The target is a type II toxin-antitoxin system RelE/ParE family toxin from Sphingomonadaceae.

Target sequence: MRRVVWSERARADYLAAIRYFADDDPDAAERVGRAIHRTGEQLGEFSTGHPGRIIGTYEKSVQRFPYIIAYTLADNGRTVAILRVIHTSRDWREDESPG

Starting nanobody, numbered sequentially along the chain: QVQLQESGGGLVQAGGSLTLSCAVSGLSGPGSAMGWFRQAPGKEREFVAAISLSSGSTYYTDSVKGRFTISRDNAKNTVFLQMNSLKPEDTAVYYCAATFGYFPEPGISDPDYIYWGQGTQVTVSS

Predicted structure:
Amino acid sequence: MRRVVWSERARADYLAAIRYFADDDPDAAERVGRAIHRTGEQLGEFSTGHPGRIIGTYEKSVQRFPYIIAYTLADNGRTVAILRVIHTSRDWREDESPG
Amino acid sequence: QVQLQESGGGLVQAGGSLTLSCAVSGLSGPGSAMGWFRQAPGKEREFVAAISLSSGSTYYTDSVKGRFTISRDNAKNTVFLQMNSLKPEDTAVYYCAATFGYFPEPGISDPDYIYWGQGTQVTVSS
């Protein structure tokens, strides 16, 4: 079983995802917080992500929420290093800015 | 709407005791942790104590170990900070905070907390 380590940037991304919901829908904030954490920690048992956009990285989708966890394997595969929690551009269109 | 409301602050002589309480409303689930922070005039807000709401584990900054105790009321969404052997250096505004973030050492860092109370003044006179 691999050790899971969250980078400082990934920790900030994770908190931002929770904060996005926190004022208007605290129940959703709790669910997204649990879902992201669970998805990241489960990578310690099985690295089930697909190869990411950047060579040497992997990505795992968070079920039910529009987030991806980007990570790498470090320390000869003994550590899952979570690098980012990325909001997907699922509502984004190629010719339209989000927002 | 999540609201955290502190009470129990006041003026006390050095060596005395106070109990702070923090009532949480507007949450349907228990969250991952609650904690106490304090801010003295002209200083940054610093961690004091935290409790995991799932495990009951407690965490304290070194300067309060053995003097302060954080605890939770099982029947209510209320967290307490029992402060004994108070020193003038404990004078500060004390803030209650809550989070849904799960981390290996939850609740010891200011950025980990999502919801904050308005603060209660504790003044320890010599």

All structures and binding outcomes here are computed predictions, and none has been checked by experiment.

The first mutant, F100M with Y102L, ranks far lower than the starting design. In the binder's CDR3, Phe100 originally rests on target Ile18, Ala29 and Glu30, while Tyr102 lies against target Arg34 and His37 and makes a backbone hydrogen bond to Tyr14. With both rings replaced, no reliable pose emerges, and the starting design remains the current lead.

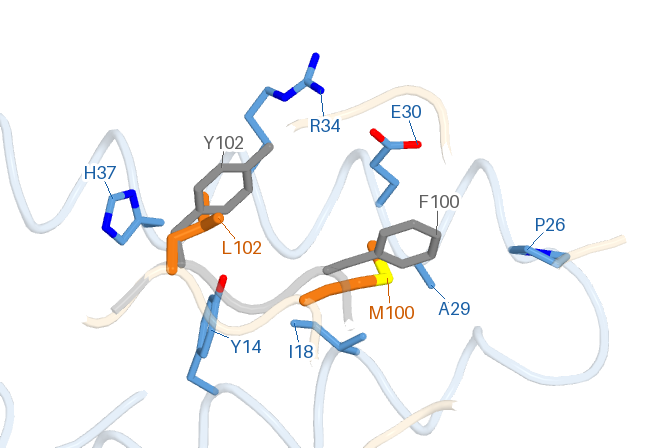
F100M and Y102L near target Ile18, Arg34 and His37, with old side chains in gray, new ones in orange and target residues in blue. These views use one predicted model apiece and draw its polar contacts as dashes; the text follows the consensus of the predictions, so the two can differ.

Pairing F100D with I114H is predicted to diminish binding sharply. Binder Phe100 and Ile114 both touch target Ile18, and the mutant cannot be placed with confidence. Surrounding that nonpolar residue with a carboxylate and a polar ring is probably costly.

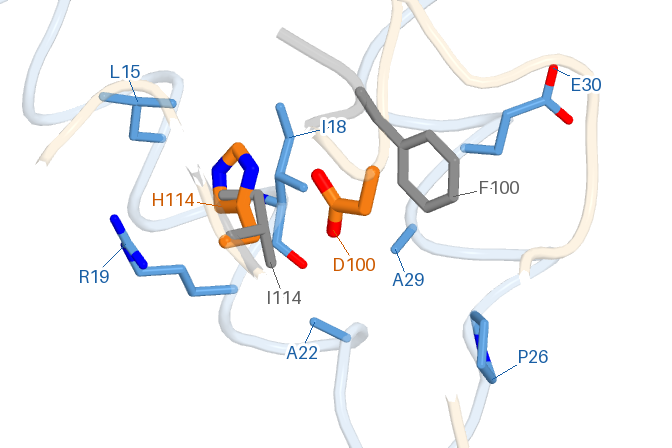
F100D and I114H laid onto the earlier pose, near target Ile18, Arg19 and Glu30.

G26A with F103M scores far below the current lead. Binder Gly26 only grazes target Pro26, whereas Phe103 sits against target Arg11, Tyr14 and Leu15. Losing the ring seems the likelier reason the pose becomes uncertain, though neither change is tested alone.

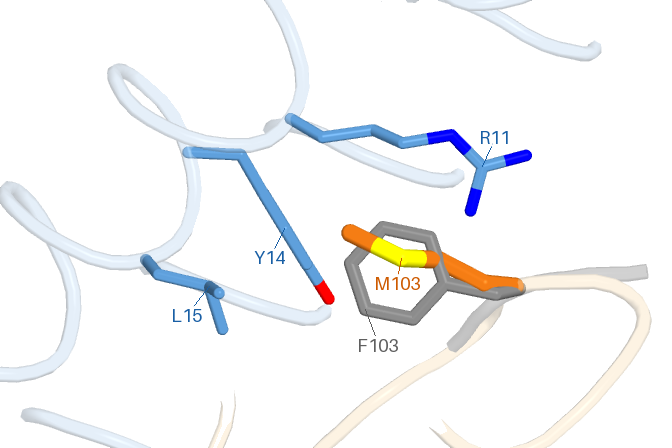
F103M beside target Arg11, Tyr14 and Leu15.

A mutant combining G26R, P111E, Y113R and Y115F ranks much lower. Binder Pro111 and Tyr113 make backbone hydrogen bonds to target Arg19, and binder Tyr115 bonds to the backbone of target Ala22. Phenylalanine lacks the hydroxyl for that last bond, but four changes and no dependable pose leave the cause open.

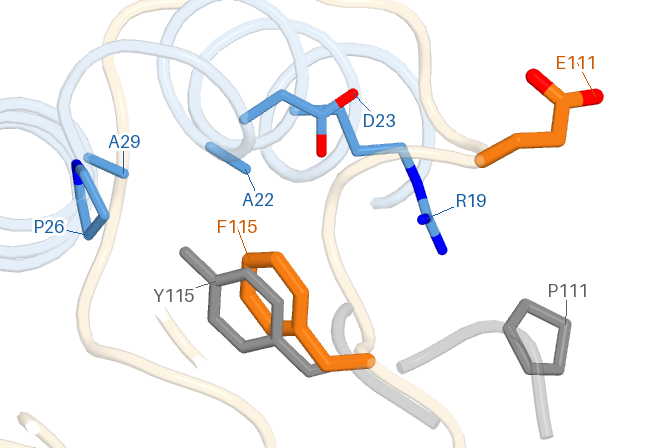
P111E and Y115F laid onto the earlier pose, near target Arg19 and Ala22.

With G26A, F100N, F103I and Y113G, predicted binding falls steeply. Both binder phenylalanines that cover the target's helices are gone, and glycine may loosen the backbone that bonds to target Arg19. The model finds no convincing arrangement for the complex.

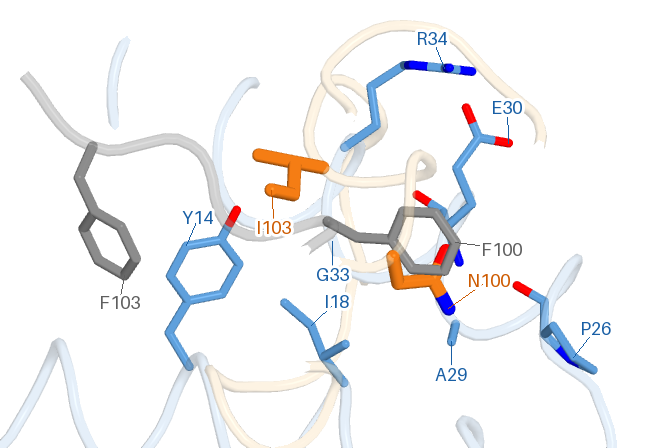
F103I and F100N laid onto the earlier pose, near target Tyr14, Ile18 and Glu30.

G101I plus I114Y scores below the current lead. Binder Gly101 lightly brushes target Tyr14 and Ile18, and Ile114 fits against target Ile18 and Arg19. Two larger side chains could crowd this patch, although the mutant's placement is too uncertain to show it.

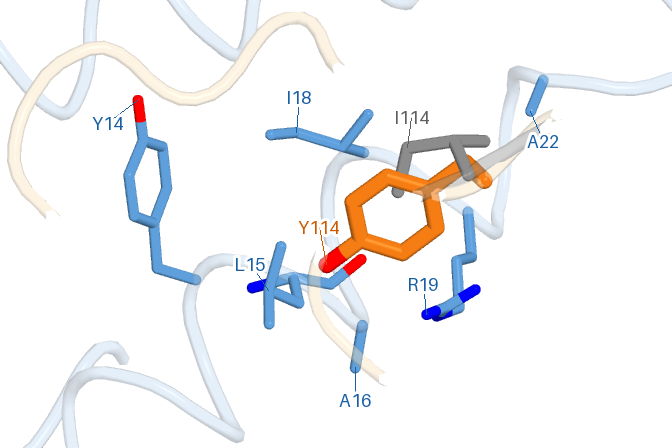
I114Y laid onto the earlier pose, near target Leu15, Ile18 and Arg19.

Together, Y102L and Y115L rank far lower. Leucine offers neither the flat ring that meets target Arg34 and His37 nor the hydroxyl that reaches target Ala22. No trustworthy pose results, suggesting that hydrophobic bulk alone is insufficient at one or both sites.

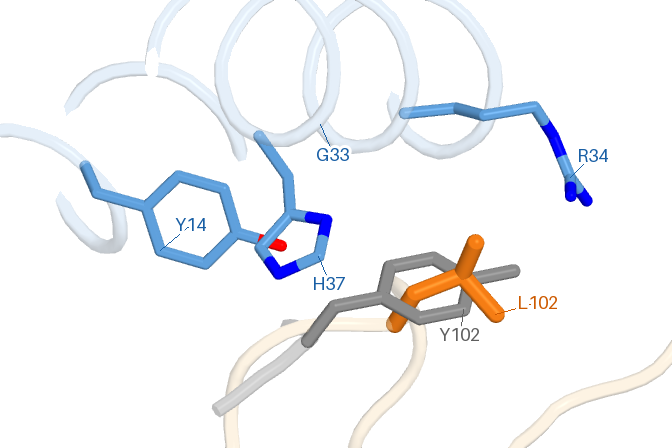
Y102L beside target Tyr14, Gly33, Arg34 and His37.

Y102F with D112F is predicted to diminish binding. The pair strips the hydroxyl from binder Tyr102 and removes the salt bridge between binder Asp112 and target Arg11. Either loss could explain why the complex is no longer well defined.

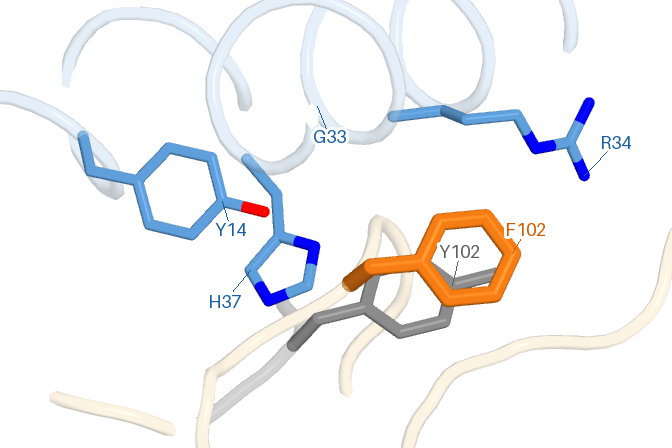
Y102F near target Tyr14, Arg34 and His37.

The mutant carrying F100L and S109R ranks far higher and becomes the current lead. Binder Leu100 keeps the contacts phenylalanine had with target Ile18, Ala29 and Glu30. Where Ser109 had no lasting contact, Arg109 forms a salt bridge with target Glu8, despite the nearby positive charge of target Arg11. The bridge plausibly helps, but its contribution cannot be separated from leucine's.

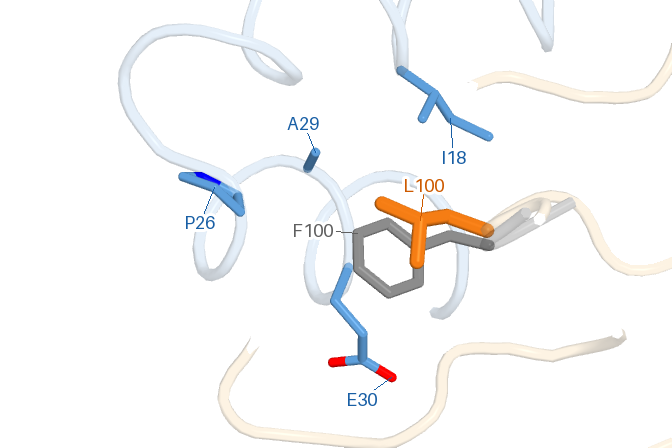
F100L among target Ile18, Pro26, Ala29 and Glu30.

On this background, L27Y with Y102F scores far below the current lead. Binder Leu27 normally leans on target Pro26, and Tyr102 in this lead also hydrogen bonds to target Arg34. The mutant has no reliable pose. A second setback involving Y102F hints that the hydroxyl matters, though another change accompanies it both times.

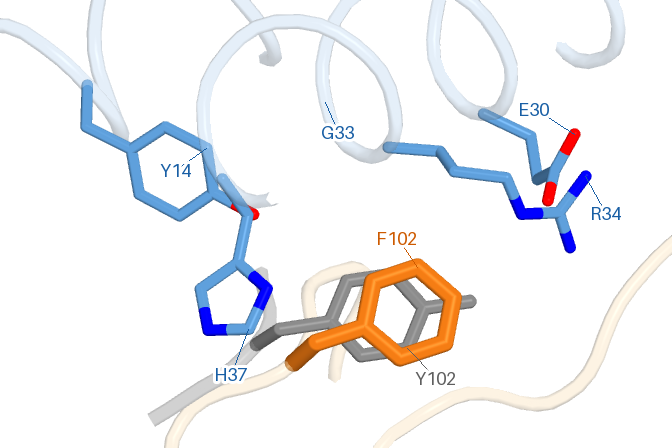
Y102F beside target Glu30, Arg34 and His37.

G101A with D110E is predicted to boost binding, and both changes are carried forward. Binder Ala101 settles against target Tyr14, which glycine only skimmed, while position 110 makes no sustained target contact with either acid. The added methyl may fill a small gap, though an indirect effect of Glu110 remains possible.

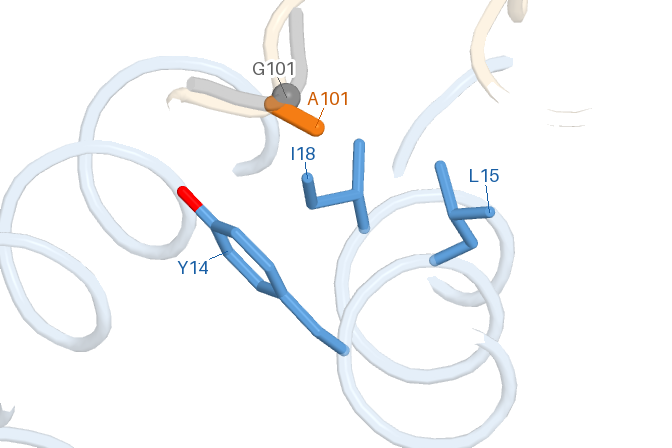
G101A beside target Tyr14, Leu15 and Ile18.

Adding P30S, G31P, G107S and P111K gives a mutant that scores above the current lead and replaces it. Binder position 30 still grazes target Glu30, position 31 loses its faint contact there, and Ser107 just reaches target Arg11. Lys111 retains proline's backbone hydrogen bond to target Arg19. Elsewhere, binder Ser28 gains a backbone bond to target Asp27, and Asp112 now meets target Leu15. The benefit may therefore come from subtly reshaped loops, with no single change identifiable as the cause.

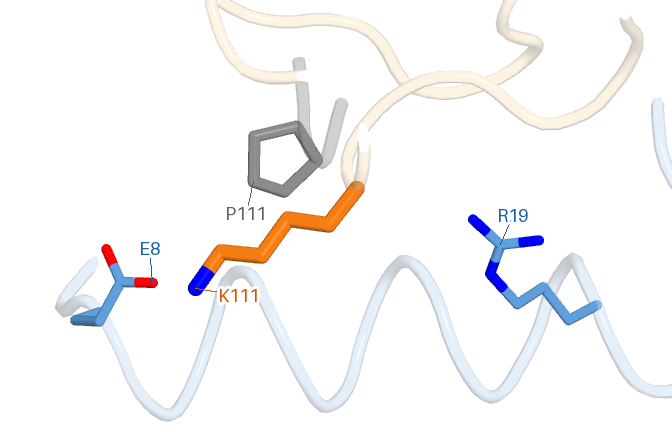
P111K with target Glu8 and Arg19.

L27G, S28T, L100G and F103A together rank much lower. They remove binder side chains that cover target Pro26, Ile18 and Tyr14, and alter the serine bonded to target Asp27. Losing so much nonpolar surface probably explains why no credible pose remains.

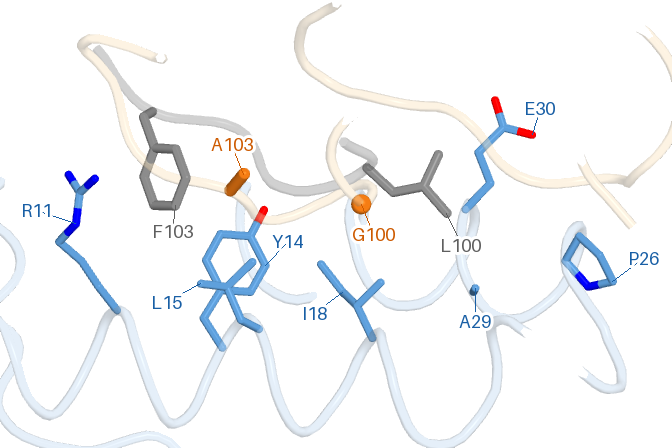
L100G and F103A laid onto the earlier pose, near target Tyr14, Leu15 and Ile18.

For I114Q with Y115T, the prediction is greatly diminished binding. Binder Gln114 still touches target Ile18 but no longer Arg19, and Thr115 loses both the hydrogen bond and the packing with target Ala22. Binder Tyr113 also gives up its backbone bond to Arg19, suggesting that the two original side chains hold this stretch of CDR3 against the helix.

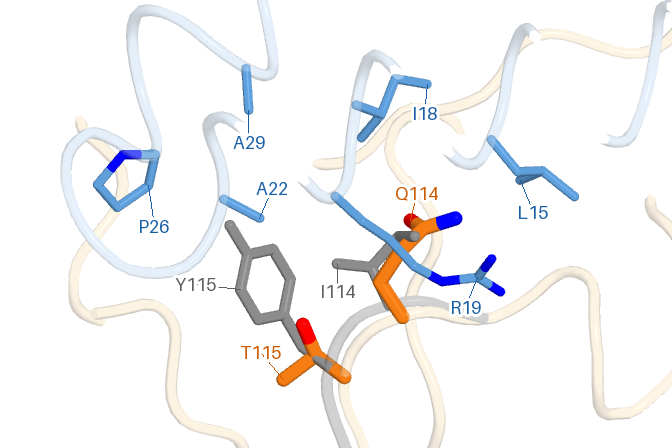
I114Q and Y115T near target Ile18, Arg19 and Ala22.

Y102S combined with Y115N scores far below the current lead. Binder Ser102 preserves the backbone bond to target Tyr14 and contact with His37, but loses target Gly33 and Arg34. Asn115 has no steady hold on the target. The shorter side chains apparently cannot span the same gaps, and a new contact between binder Ile114 and target Leu15 does not compensate.

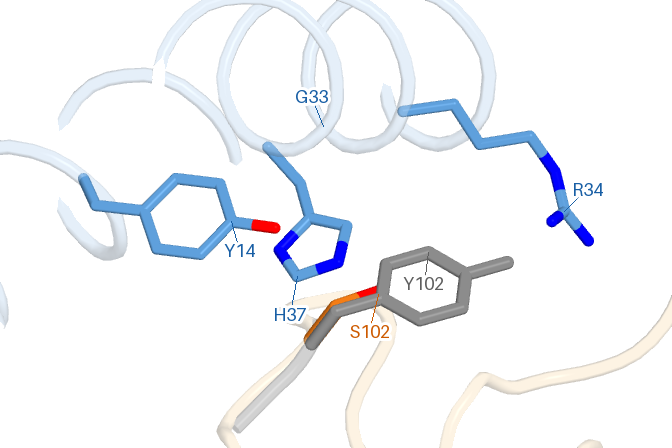
Y102S beside target Tyr14, Gly33, Arg34 and His37.

The G29S and A101I mutant ranks lower. Binder Ser29 turns a glancing contact with target Glu30 into a hydrogen bond, Ile101 extends beyond target Tyr14 to Leu15 and Ile18, and Tyr102 gains a backbone bond to target His37. These added contacts do not explain the decline. A branched side chain at 101 might strain the loop, which would also fit the earlier G101I mutant.

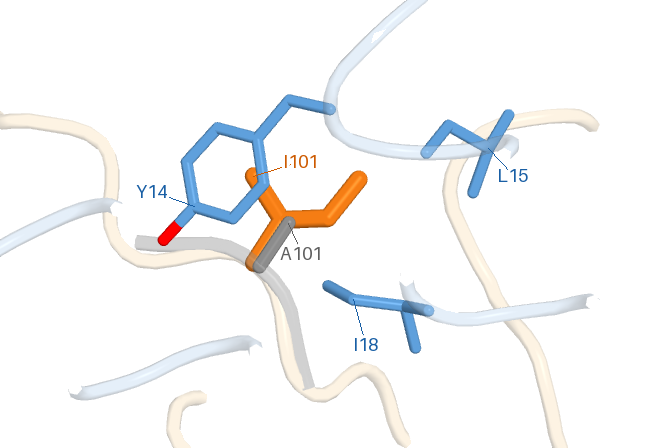
A101I beside target Tyr14, Leu15 and Ile18.

S28K with F103Y scores about level with the current lead, which stays in place. Binder Lys28 keeps the backbone bond to target Asp27 and trades serine's side-chain bond for packing. Tyr103 holds target Arg11 but loses Tyr14 and Leu15, and binder Asp112 also leaves Leu15. These losses seem either tolerable or offset by the lysine.

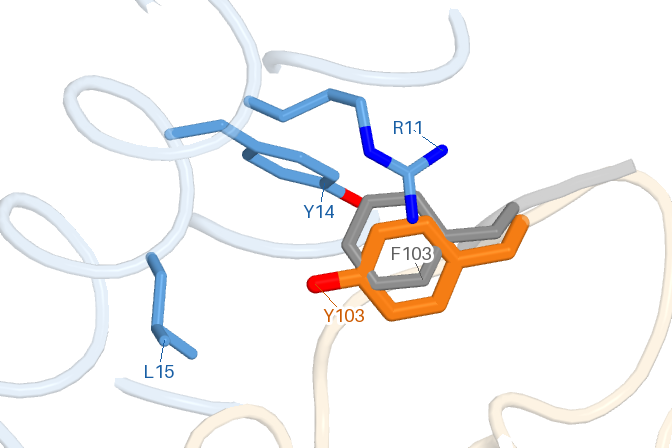
F103Y beside target Arg11, Tyr14 and Leu15.

Introducing R109P, D112N, I114T and Y115A is predicted to diminish binding severely. The binder loses the charges that pair with target Glu8 and Arg11, along with much of the bulk covering target Ile18, Arg19 and Ala22. The pose is unresolved, and no one change can be blamed.

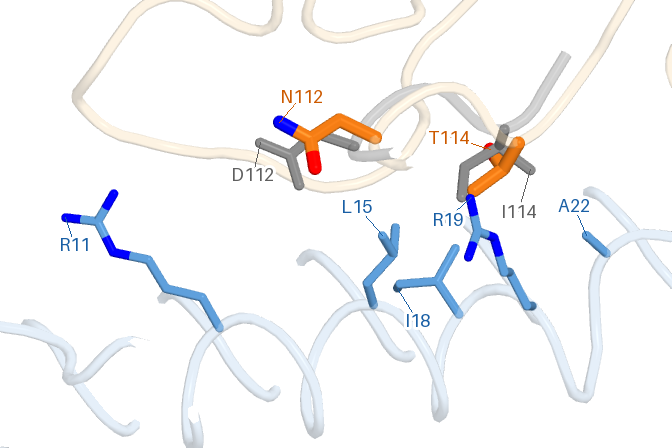
I114T and D112N near target Arg11, Leu15, Ile18 and Arg19.

S28R plus Y113A leaves the ranking essentially unchanged and is not carried forward. Binder Arg28 behaves like lysine, keeping the backbone bond to target Asp27 and lying against it. Ala113 still bonds to target Arg19 through the backbone, so the ring there appears dispensable. Binder Pro104 picks up target Trp6, while Asp112 loses touch with target Leu15.

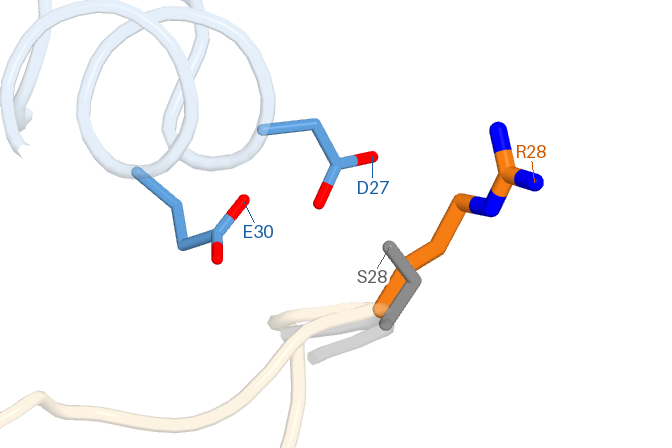
S28R beside target Asp27 and Glu30.

The best design overall carries P30S, G31P, F100L, G101A, G107S, S109R, D110E and P111K. It ranks far higher than the start, and its interface is predicted with confidence.

Final sequence: QVQLQESGGGLVQAGGSLTLSCAVSGLSGSPSAMGWFRQAPGKEREFVAAISLSSGSTYYTDSVKGRFTISRDNAKNTVFLQMNSLKPEDTAVYYCAATLAYFPEPSIREKDYIYWGQGTQVTVSS

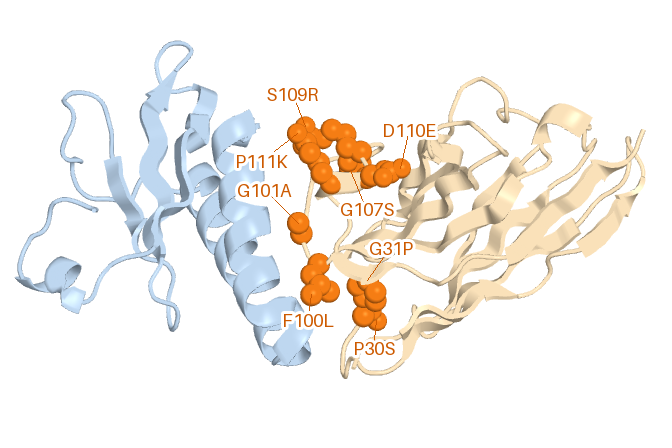
The whole final complex, with the target in pale blue, the binder in pale orange and side chains that differ from the start as orange spheres.

The predictions favor a binder whose CDR3 covers the target's helical face around Tyr14, Leu15 and Ile18 with fitted nonpolar side chains: leucine at 100, a small alanine at 101, an aromatic ring at 103 and isoleucine at 114. They favor tyrosines on either side, at 102 against target Arg34 and His37, and at 115 bonded to the backbone of target Ala22. Complementary charges complete the patch, with binder Arg109 facing target Glu8 and binder Asp112 facing target Arg11. At the edge, binder Val2 and Leu27 cover target Pro26.

Binder positions 28, 111 and 113 keep their backbone bonds with different side chains and look the most open to variation. The predictions disfavor polar residues or glycine at 100, isoleucine at 101, nonaromatic residues at 103, polar or larger residues at 114, loss of the charge at 112, and replacement of Tyr102 or Tyr115. Because every mutant carries several changes, each of these preferences is an inference from combinations.